Side-chain replacements in a minibinder against an FkbM methyltransferase domain protein

The starting design is an 81-residue minibinder with four helices, modelled against a mostly helical surface near the N terminus of its target, a methyltransferase FkbM domain-containing protein from the Patescibacteria group.

Target sequence: MNIIQFFHQSFYSFYIKLWAERFFKIKEGQIVIDAGAYLGGFTLYSAKKVGKTGIVIAFEPDPKNLKILKTIIKKSGLKNIILIKKALGNAVKKVKLESADNYSKIVIKTFKNPTVKVKQTTLDKELKKFGIKKVDFIKMNIEGAETNAIKGASLILKNTQHVAISCHSVNGKNTEIEVNSLLKKYGFKTKVLKRKILITDPGHIDVYGVRNKDQTGPDRPAQQNNGKL

Starting binder sequence: MTSFDILLAGMAEYLRRVEAGETGDAFRRYLADMIRKVKKAASEGDALMQDFLEFFQDGFRDALKEDDLSPEDRALLRSFF

The two are predicted to dock like this:
Amino acid sequence: MNIIQFFHQSFYSFYIKLWAERFFKIKEGQIVIDAGAYLGGFTLYSAKKVGKTGIVIAFEPDPKNLKILKTIIKKSGLKNIILIKKALGNAVKKVKLESADNYSKIVIKTFKNPTVKVKQTTLDKELKKFGIKKVDFIKMNIEGAETNAIKGASLILKNTQHVAISCHSVNGKNTEIEVNSLLKKYGFKTKVLKRKILITDPGHIDVYGVRNKDQTGPDRPAQQNNGKL
Amino acid sequence: MTSFDILLAGMAEYLRRVEAGETGDAFRRYLADMIRKVKKAASEGDALMQDFLEFFQDGFRDALKEDDLSPEDRALLRSFF
Repeated sequence: MNIIQFFHQSFYSFYIKLWAERFFKIKEGQIVIDAGAYLGGFTLYSAKKVGKTGIVIAFEPDPKNLKILKTIIKKSGLKNIILIKKALGNAVKKVKLESADNYSKIVIKTFKNPTVKVKQTTLDKELKKFGIKKVDFIKMNIEGAETNAIKGASLILKNTQHVAISCHSVNGKNTEIEVNSLLKKYGFKTKVLKRKILITDPGHIDVYGVRNKDQTGPDRPAQQNNGKL
Repeated sequence: MTSFDILLAGMAEYLRRVEAGETGDAFRRYLADMIRKVKKAASEGDALMQDFLEFFQDGFRDALKEDDLSPEDRALLRSFF
């Protein structure tokens, strides 16, 4: 076992947990989407938290990450994980993905990453395929594809309770502005937070959304007949 | 400075050492010192440091079942408990 790689993966997994669960704690029986599963730390964490009555649907398109992710899922013995080996976007097509060894960036400077062709899909298509009509939590960290992924999730987001979305700079513009606008359009109360990370993650902006019966209006029967009858 | 900021600063220092190619005893001493500080804060009631320890302990129980750990690496993982 490479102890350095093991600690590195564990640190990233805890870091992801910290920001993803900032406003919502995963619970038994829930349906969780891990968009951008990477090496599987949050996938495994969330699968353990939701338990055998819940489910995690994980999306990871990069073949290098998928080799590690598949191994970790198999070794865990967890049976409540659906792994979808596709990128998320607003349409079904083939796309080029910049493939980086994020562990090697820590120990080796790289100047340009290679690209790989991968399948792109939508959240709405994939969740419909598995008969999933409601989601409790979406964690999304997909390196600039979040705006298009949200556009491809217009149906499921109306039945999604909580989202935590890491936003990125694309062509000189941070995606947080459009992500925030789209989530409000889909009925979320949102919070936009800049991460205060001094050295390794400066200027990341996260958009959190909650769809709560109390936050979107009355969800009780329209009239309580207290003493009226 | 919050416990969240302290933890992130510690993780950043960890990444800096790994990027610099630090390995062996110096790296193990850094990790052991970091673990000791986290355990102290957790024992003093710091909820974030308790959560950090519990998260790592759960992952390390499975890792400690592996036969290919060196005695030094095994001792380091056990120090989280």

Hydrophobic side chains from the binder's helices gather around the target's Phe6, Phe7, Phe11 and Phe14. The loop after the binder's third helix lies against target Met1, while its first helix reaches target Leu18 and Ile199. All structures and effects described here are computed predictions, plausible but untested by experiment. Each mutant is compared with the reference, meaning the best design so far, which is initially the starting design.

Following F55A, the complex with the target is predicted to be far less stable. Binder Phe55, on the third helix, rests against target Ser13, Phe14, Lys17 and Tyr45. Alanine probably leaves much of that surface uncovered, and the mutant cannot be placed reliably on the target.

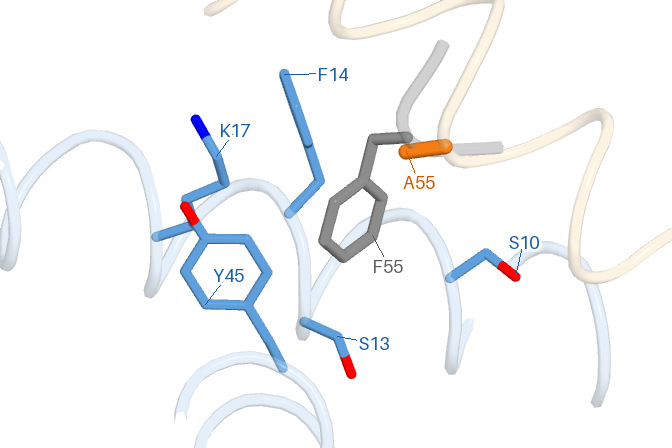
F55A, with the old side chain in gray, the new one in orange, and target Ser10, Ser13, Phe14, Lys17 and Tyr45 in blue. Each close-up shows one of several predicted models, with close polar atoms joined by dashes; the text follows the consensus of the predictions, so the two can differ.

If the binder is edited by E19D, it is expected to bind about as strongly. Neither acid makes a lasting target contact from this first-helix position. The binder shifts, and its Glu66 loses a salt bridge to target Lys75, at little apparent cost. The reference stays.

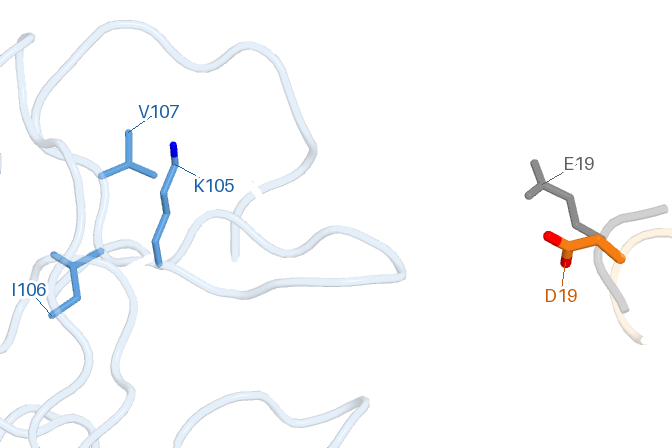
E19D, shown with target Lys105, Ile106 and Val107.

If D51G is made, the binder is predicted to bind worse. Its Asp51, on the third helix, forms a salt bridge with target Lys17, whereas glycine only grazes target Phe14. The binder also shifts, parting its Phe55 from target Tyr45. Both the missing charge and glycine's tendency to loosen helices may contribute.

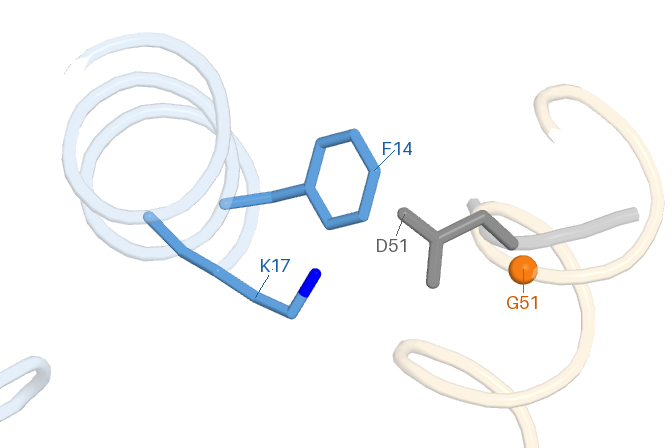
D51G beside target Phe14 and Lys17.

The L48V replacement is roughly neutral for predicted affinity and is not kept. Binder Leu48, on the third helix, touches target Phe14 and Leu18, while the shorter valine has no consistent partner on the target. These contacts therefore seem dispensable.

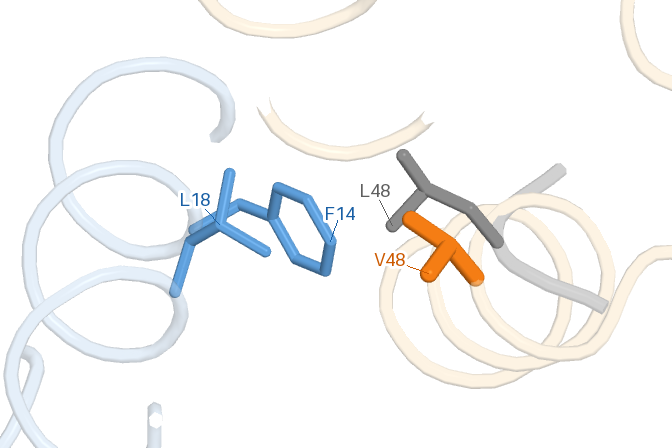
L48V with target Phe14 and Leu18.

Following F4E, the modelled complex is more stable. On the binder's first helix, Phe4 lies against target Leu18, whereas glutamate forms a salt bridge with target Arg22. Binder Leu8, Met11 and Leu31 also gain contacts with target Lys196, Leu198 and Phe11, respectively. An acid seems to suit this positively charged area better than an aromatic ring does. This mutant becomes the reference.

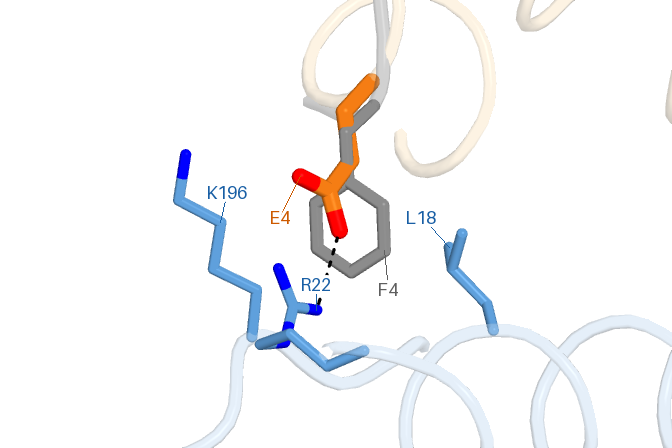
F4E with target Leu18, Arg22 and Lys196.

Edited by L48R, the new reference is expected to bind less strongly. Arginine gives up the leucine's contact with target Phe14. Binder Glu4 and Asp5 also lose their salt bridges to target Arg22 and Lys196. Since valine is tolerated here without the leucine's contacts, the likelier problem is that a long, positive side chain disturbs those charge pairs.

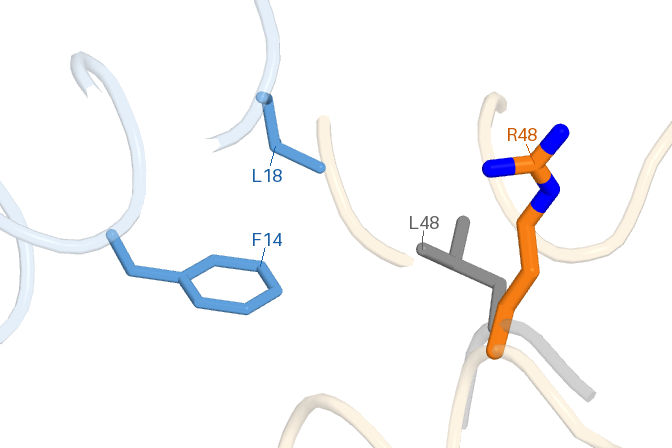
L48R with target Phe14 and Leu18.

If F55D is made, the binder is predicted to bind worse. Aspartate still touches target Phe14 and forms a salt bridge with target Lys17, but the ring's contacts with Ser13 and Tyr45 disappear. Binder Leu7 and Phe56 also lose hold of target Phe14. A new charge pair apparently cannot repay the loss of broad aromatic packing.

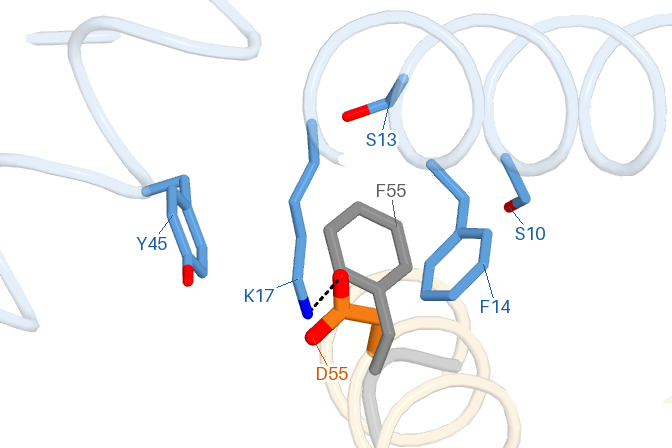
F55D among target Ser10, Ser13, Phe14, Lys17 and Tyr45.

The D68I replacement reduces predicted affinity. Binder Asp68, in the loop after the third helix, both touches target Met1 and hydrogen-bonds to its backbone. Isoleucine keeps the contact, but its side chain cannot make the bond, and binder Ala63 separates from target Phe6. Either loss could account for the decline.

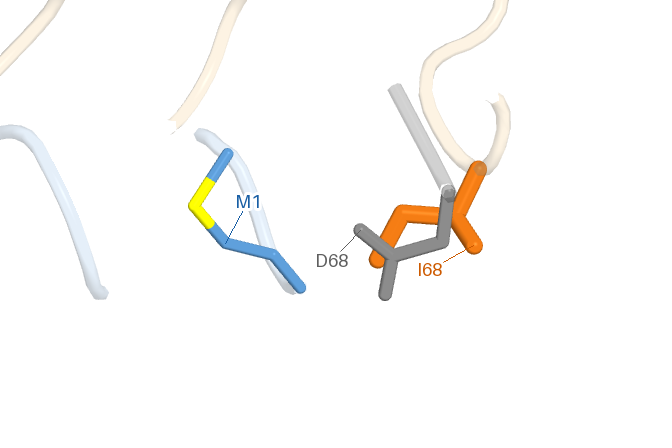
D68I beside target Met1.

Following F56M, the complex is predicted to be more stable. Binder Phe56, on the third helix, meets target Ser10, Phe11 and Phe14. Methionine keeps Ser10 and Phe11 and exchanges Phe14 for Phe7. A flexible hydrophobic chain may fit among these target rings more comfortably than another rigid ring. The reference now carries F4E + F56M.

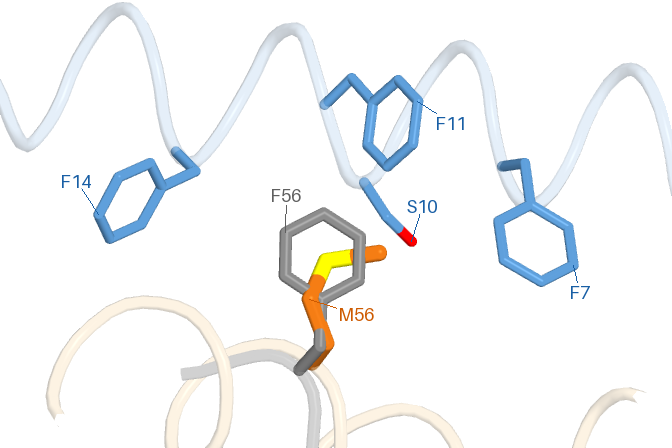
F56M among target Phe7, Ser10, Phe11 and Phe14.

If this binder is edited by F55N, it is expected to bind far less strongly. Asparagine hydrogen-bonds to the backbone of target Ser10 and touches Phe14, but no longer covers Ser13, Lys17 or Tyr45. Binder Leu31 and Leu69 also lose their contacts with target Phe11 and Met1. Together with the alanine and aspartate mutants, this suggests that the site needs a large nonpolar surface.

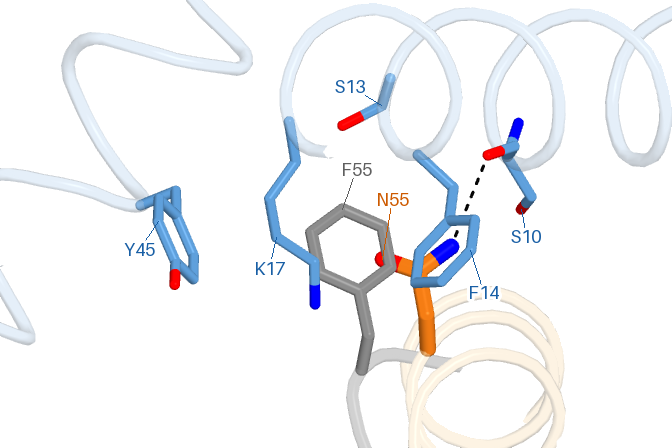
F55N among target Ser10, Ser13, Phe14, Lys17 and Tyr45.

If F27L is made, the binder is predicted to bind better. Its Phe27, on the second helix, touches target Ile3 and Ile4 in the reference, and leucine retains only Ile4. Binder Met11 and Tyr14 also lose contacts with target Phe14 and His8. These losses do not explain the gain, though leucine might sit more easily within the binder's own fold. F27L joins the reference.

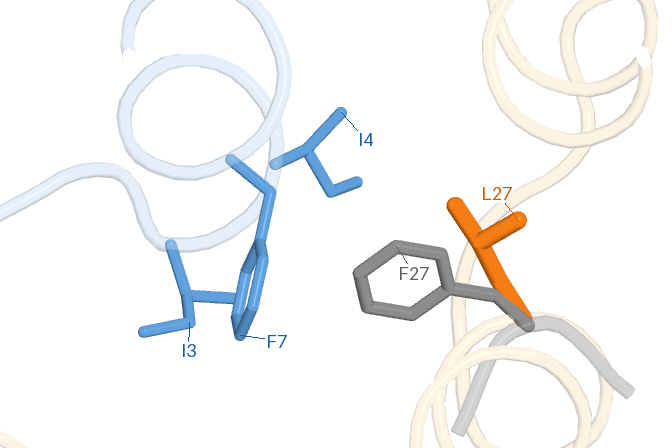
F27L with target Ile3, Ile4 and Phe7.

The Y14F replacement has little effect on computed affinity. Binder Tyr14, on the first helix, hydrogen-bonds to the backbone of target Ile4 and lies against target Phe7 and Phe11. Phenylalanine loses the bond but adds packing with target Ile4 and His8, while binder Thr23 parts from Ile4. The changes may roughly cancel, and tyrosine stays.

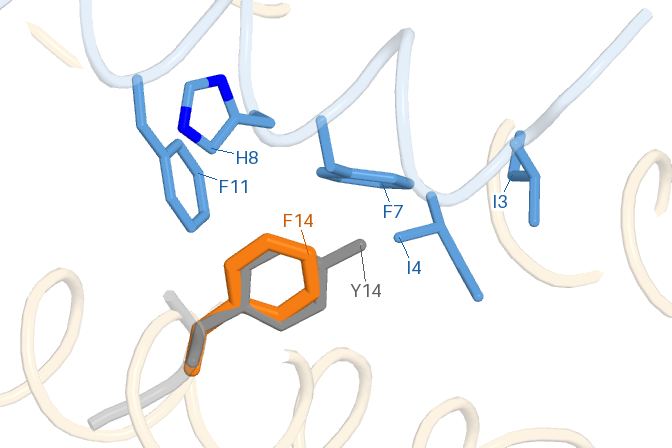
Y14F among target Ile3, Ile4, Phe7, His8 and Phe11.

Following A12G, the modelled complex is about equally stable. Binder Ala12, on the first helix, only brushes target Leu198, and glycine is similarly peripheral to Leu198 and Ile199. Elsewhere, binder Met11 and Tyr14 regain target Phe14 and His8, while binder Leu76 loses target Phe7. The rearrangement brings no clear benefit, and alanine is retained.

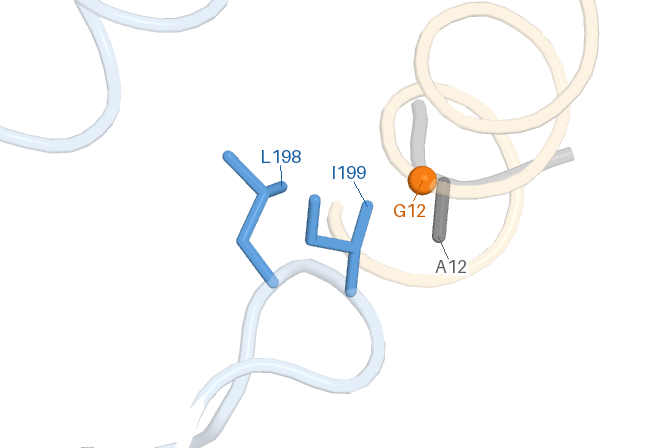
A12G beside target Leu198 and Ile199.

Edited by G59A, the binder is expected to bind about as strongly. Its Gly59, on the third helix, skims target Phe6, and alanine makes only light contact with Phe6 and Ser10. The added methyl group seems to fit without burying much surface. The reference is unchanged.

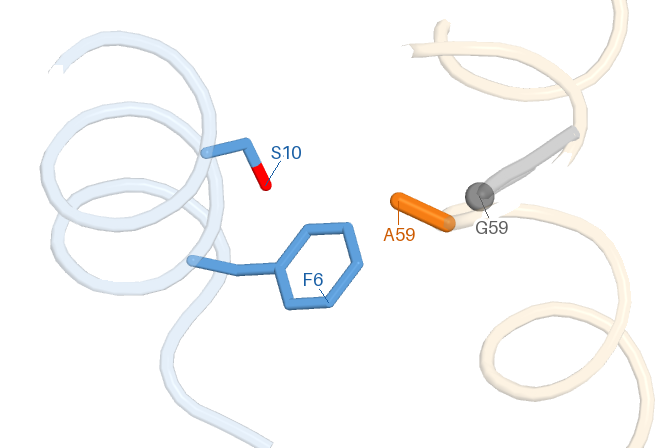
G59A with target Phe6 and Ser10.

If T2I is made, the binder is predicted to bind about equally well. Its Thr2, in the N-terminal loop, scarcely reaches target Lys196, and isoleucine finds no lasting contact. Extra hydrophobic surface probably offers little without a partner to cover, and this replacement is left out.

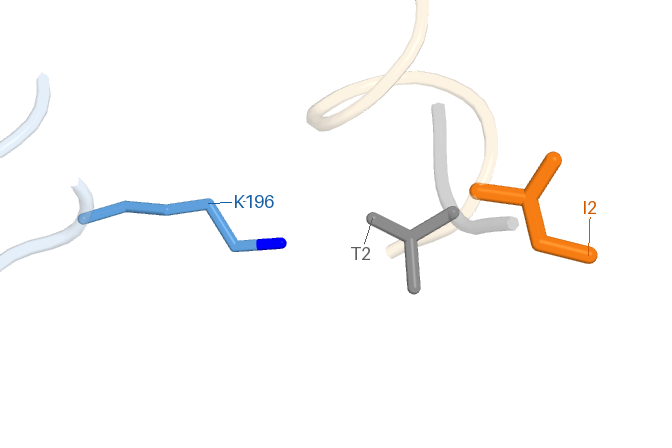
T2I with target Lys196.

The A63Y replacement is roughly neutral for predicted affinity. Binder Ala63, on the third helix, touches target Met1 and Phe6. Tyrosine lies against target Ile3 and Phe6 and hydrogen-bonds to the backbone of Met1, Asn2 and Ile3. However, binder Glu66 and Asp68 both let go of target Met1, and the Asp68 hydrogen bond is lost. One way of holding the target's N terminus seems to displace another, and alanine stays.

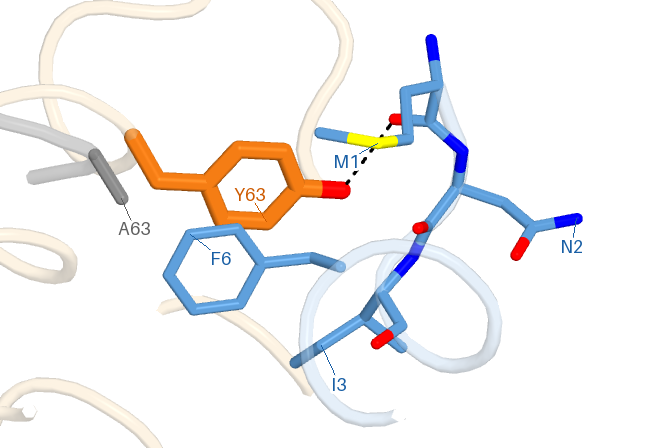
A63Y among target Met1, Asn2, Ile3 and Phe6.

The best design overall carries F4E + F27L + F56M. It is predicted to bind far better than the starting design, and its interface is modelled with confidence.

Final binder sequence: MTSEDILLAGMAEYLRRVEAGETGDALRRYLADMIRKVKKAASEGDALMQDFLEFMQDGFRDALKEDDLSPEDRALLRSFF

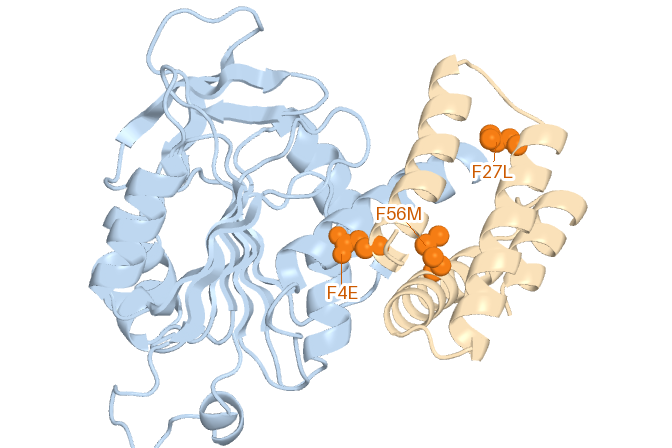
The whole final complex, with the target in pale blue, the binder in pale orange, and the side chains from F4E, F27L and F56M as orange spheres.

The predictions favor a binder that covers the target's Phe6, Phe7, Phe11 and Phe14 with hydrophobic side chains. Binder Phe52, Phe55, Met56 and Phe60 do this from the third helix, supported by Leu7, Met11, Tyr14, Leu31, Met34, Leu76, Leu77 and Phe80. The preferred shape depends on the site. Among the residues compared, binder position 55 does best with an aromatic ring, position 56 with flexible methionine, and position 27 with leucine against target Ile4.

Around that patch, the predictions favor acidic side chains on the binder: Glu4 facing target Arg22, Asp51 facing target Lys17, and Asp68 at the backbone of target Met1. Binder Asp5 also pairs with target Lys196, and binder Asp58 and Asp62 with target Lys48, although no mutant isolates their contributions. The replacements tried at binder positions 2, 12, 14, 19, 59 and 63 make little difference, as does valine at 48. The choices to avoid, according to the predictions, are a small or polar residue at binder position 55, glycine at 51, arginine at 48 and isoleucine at 68.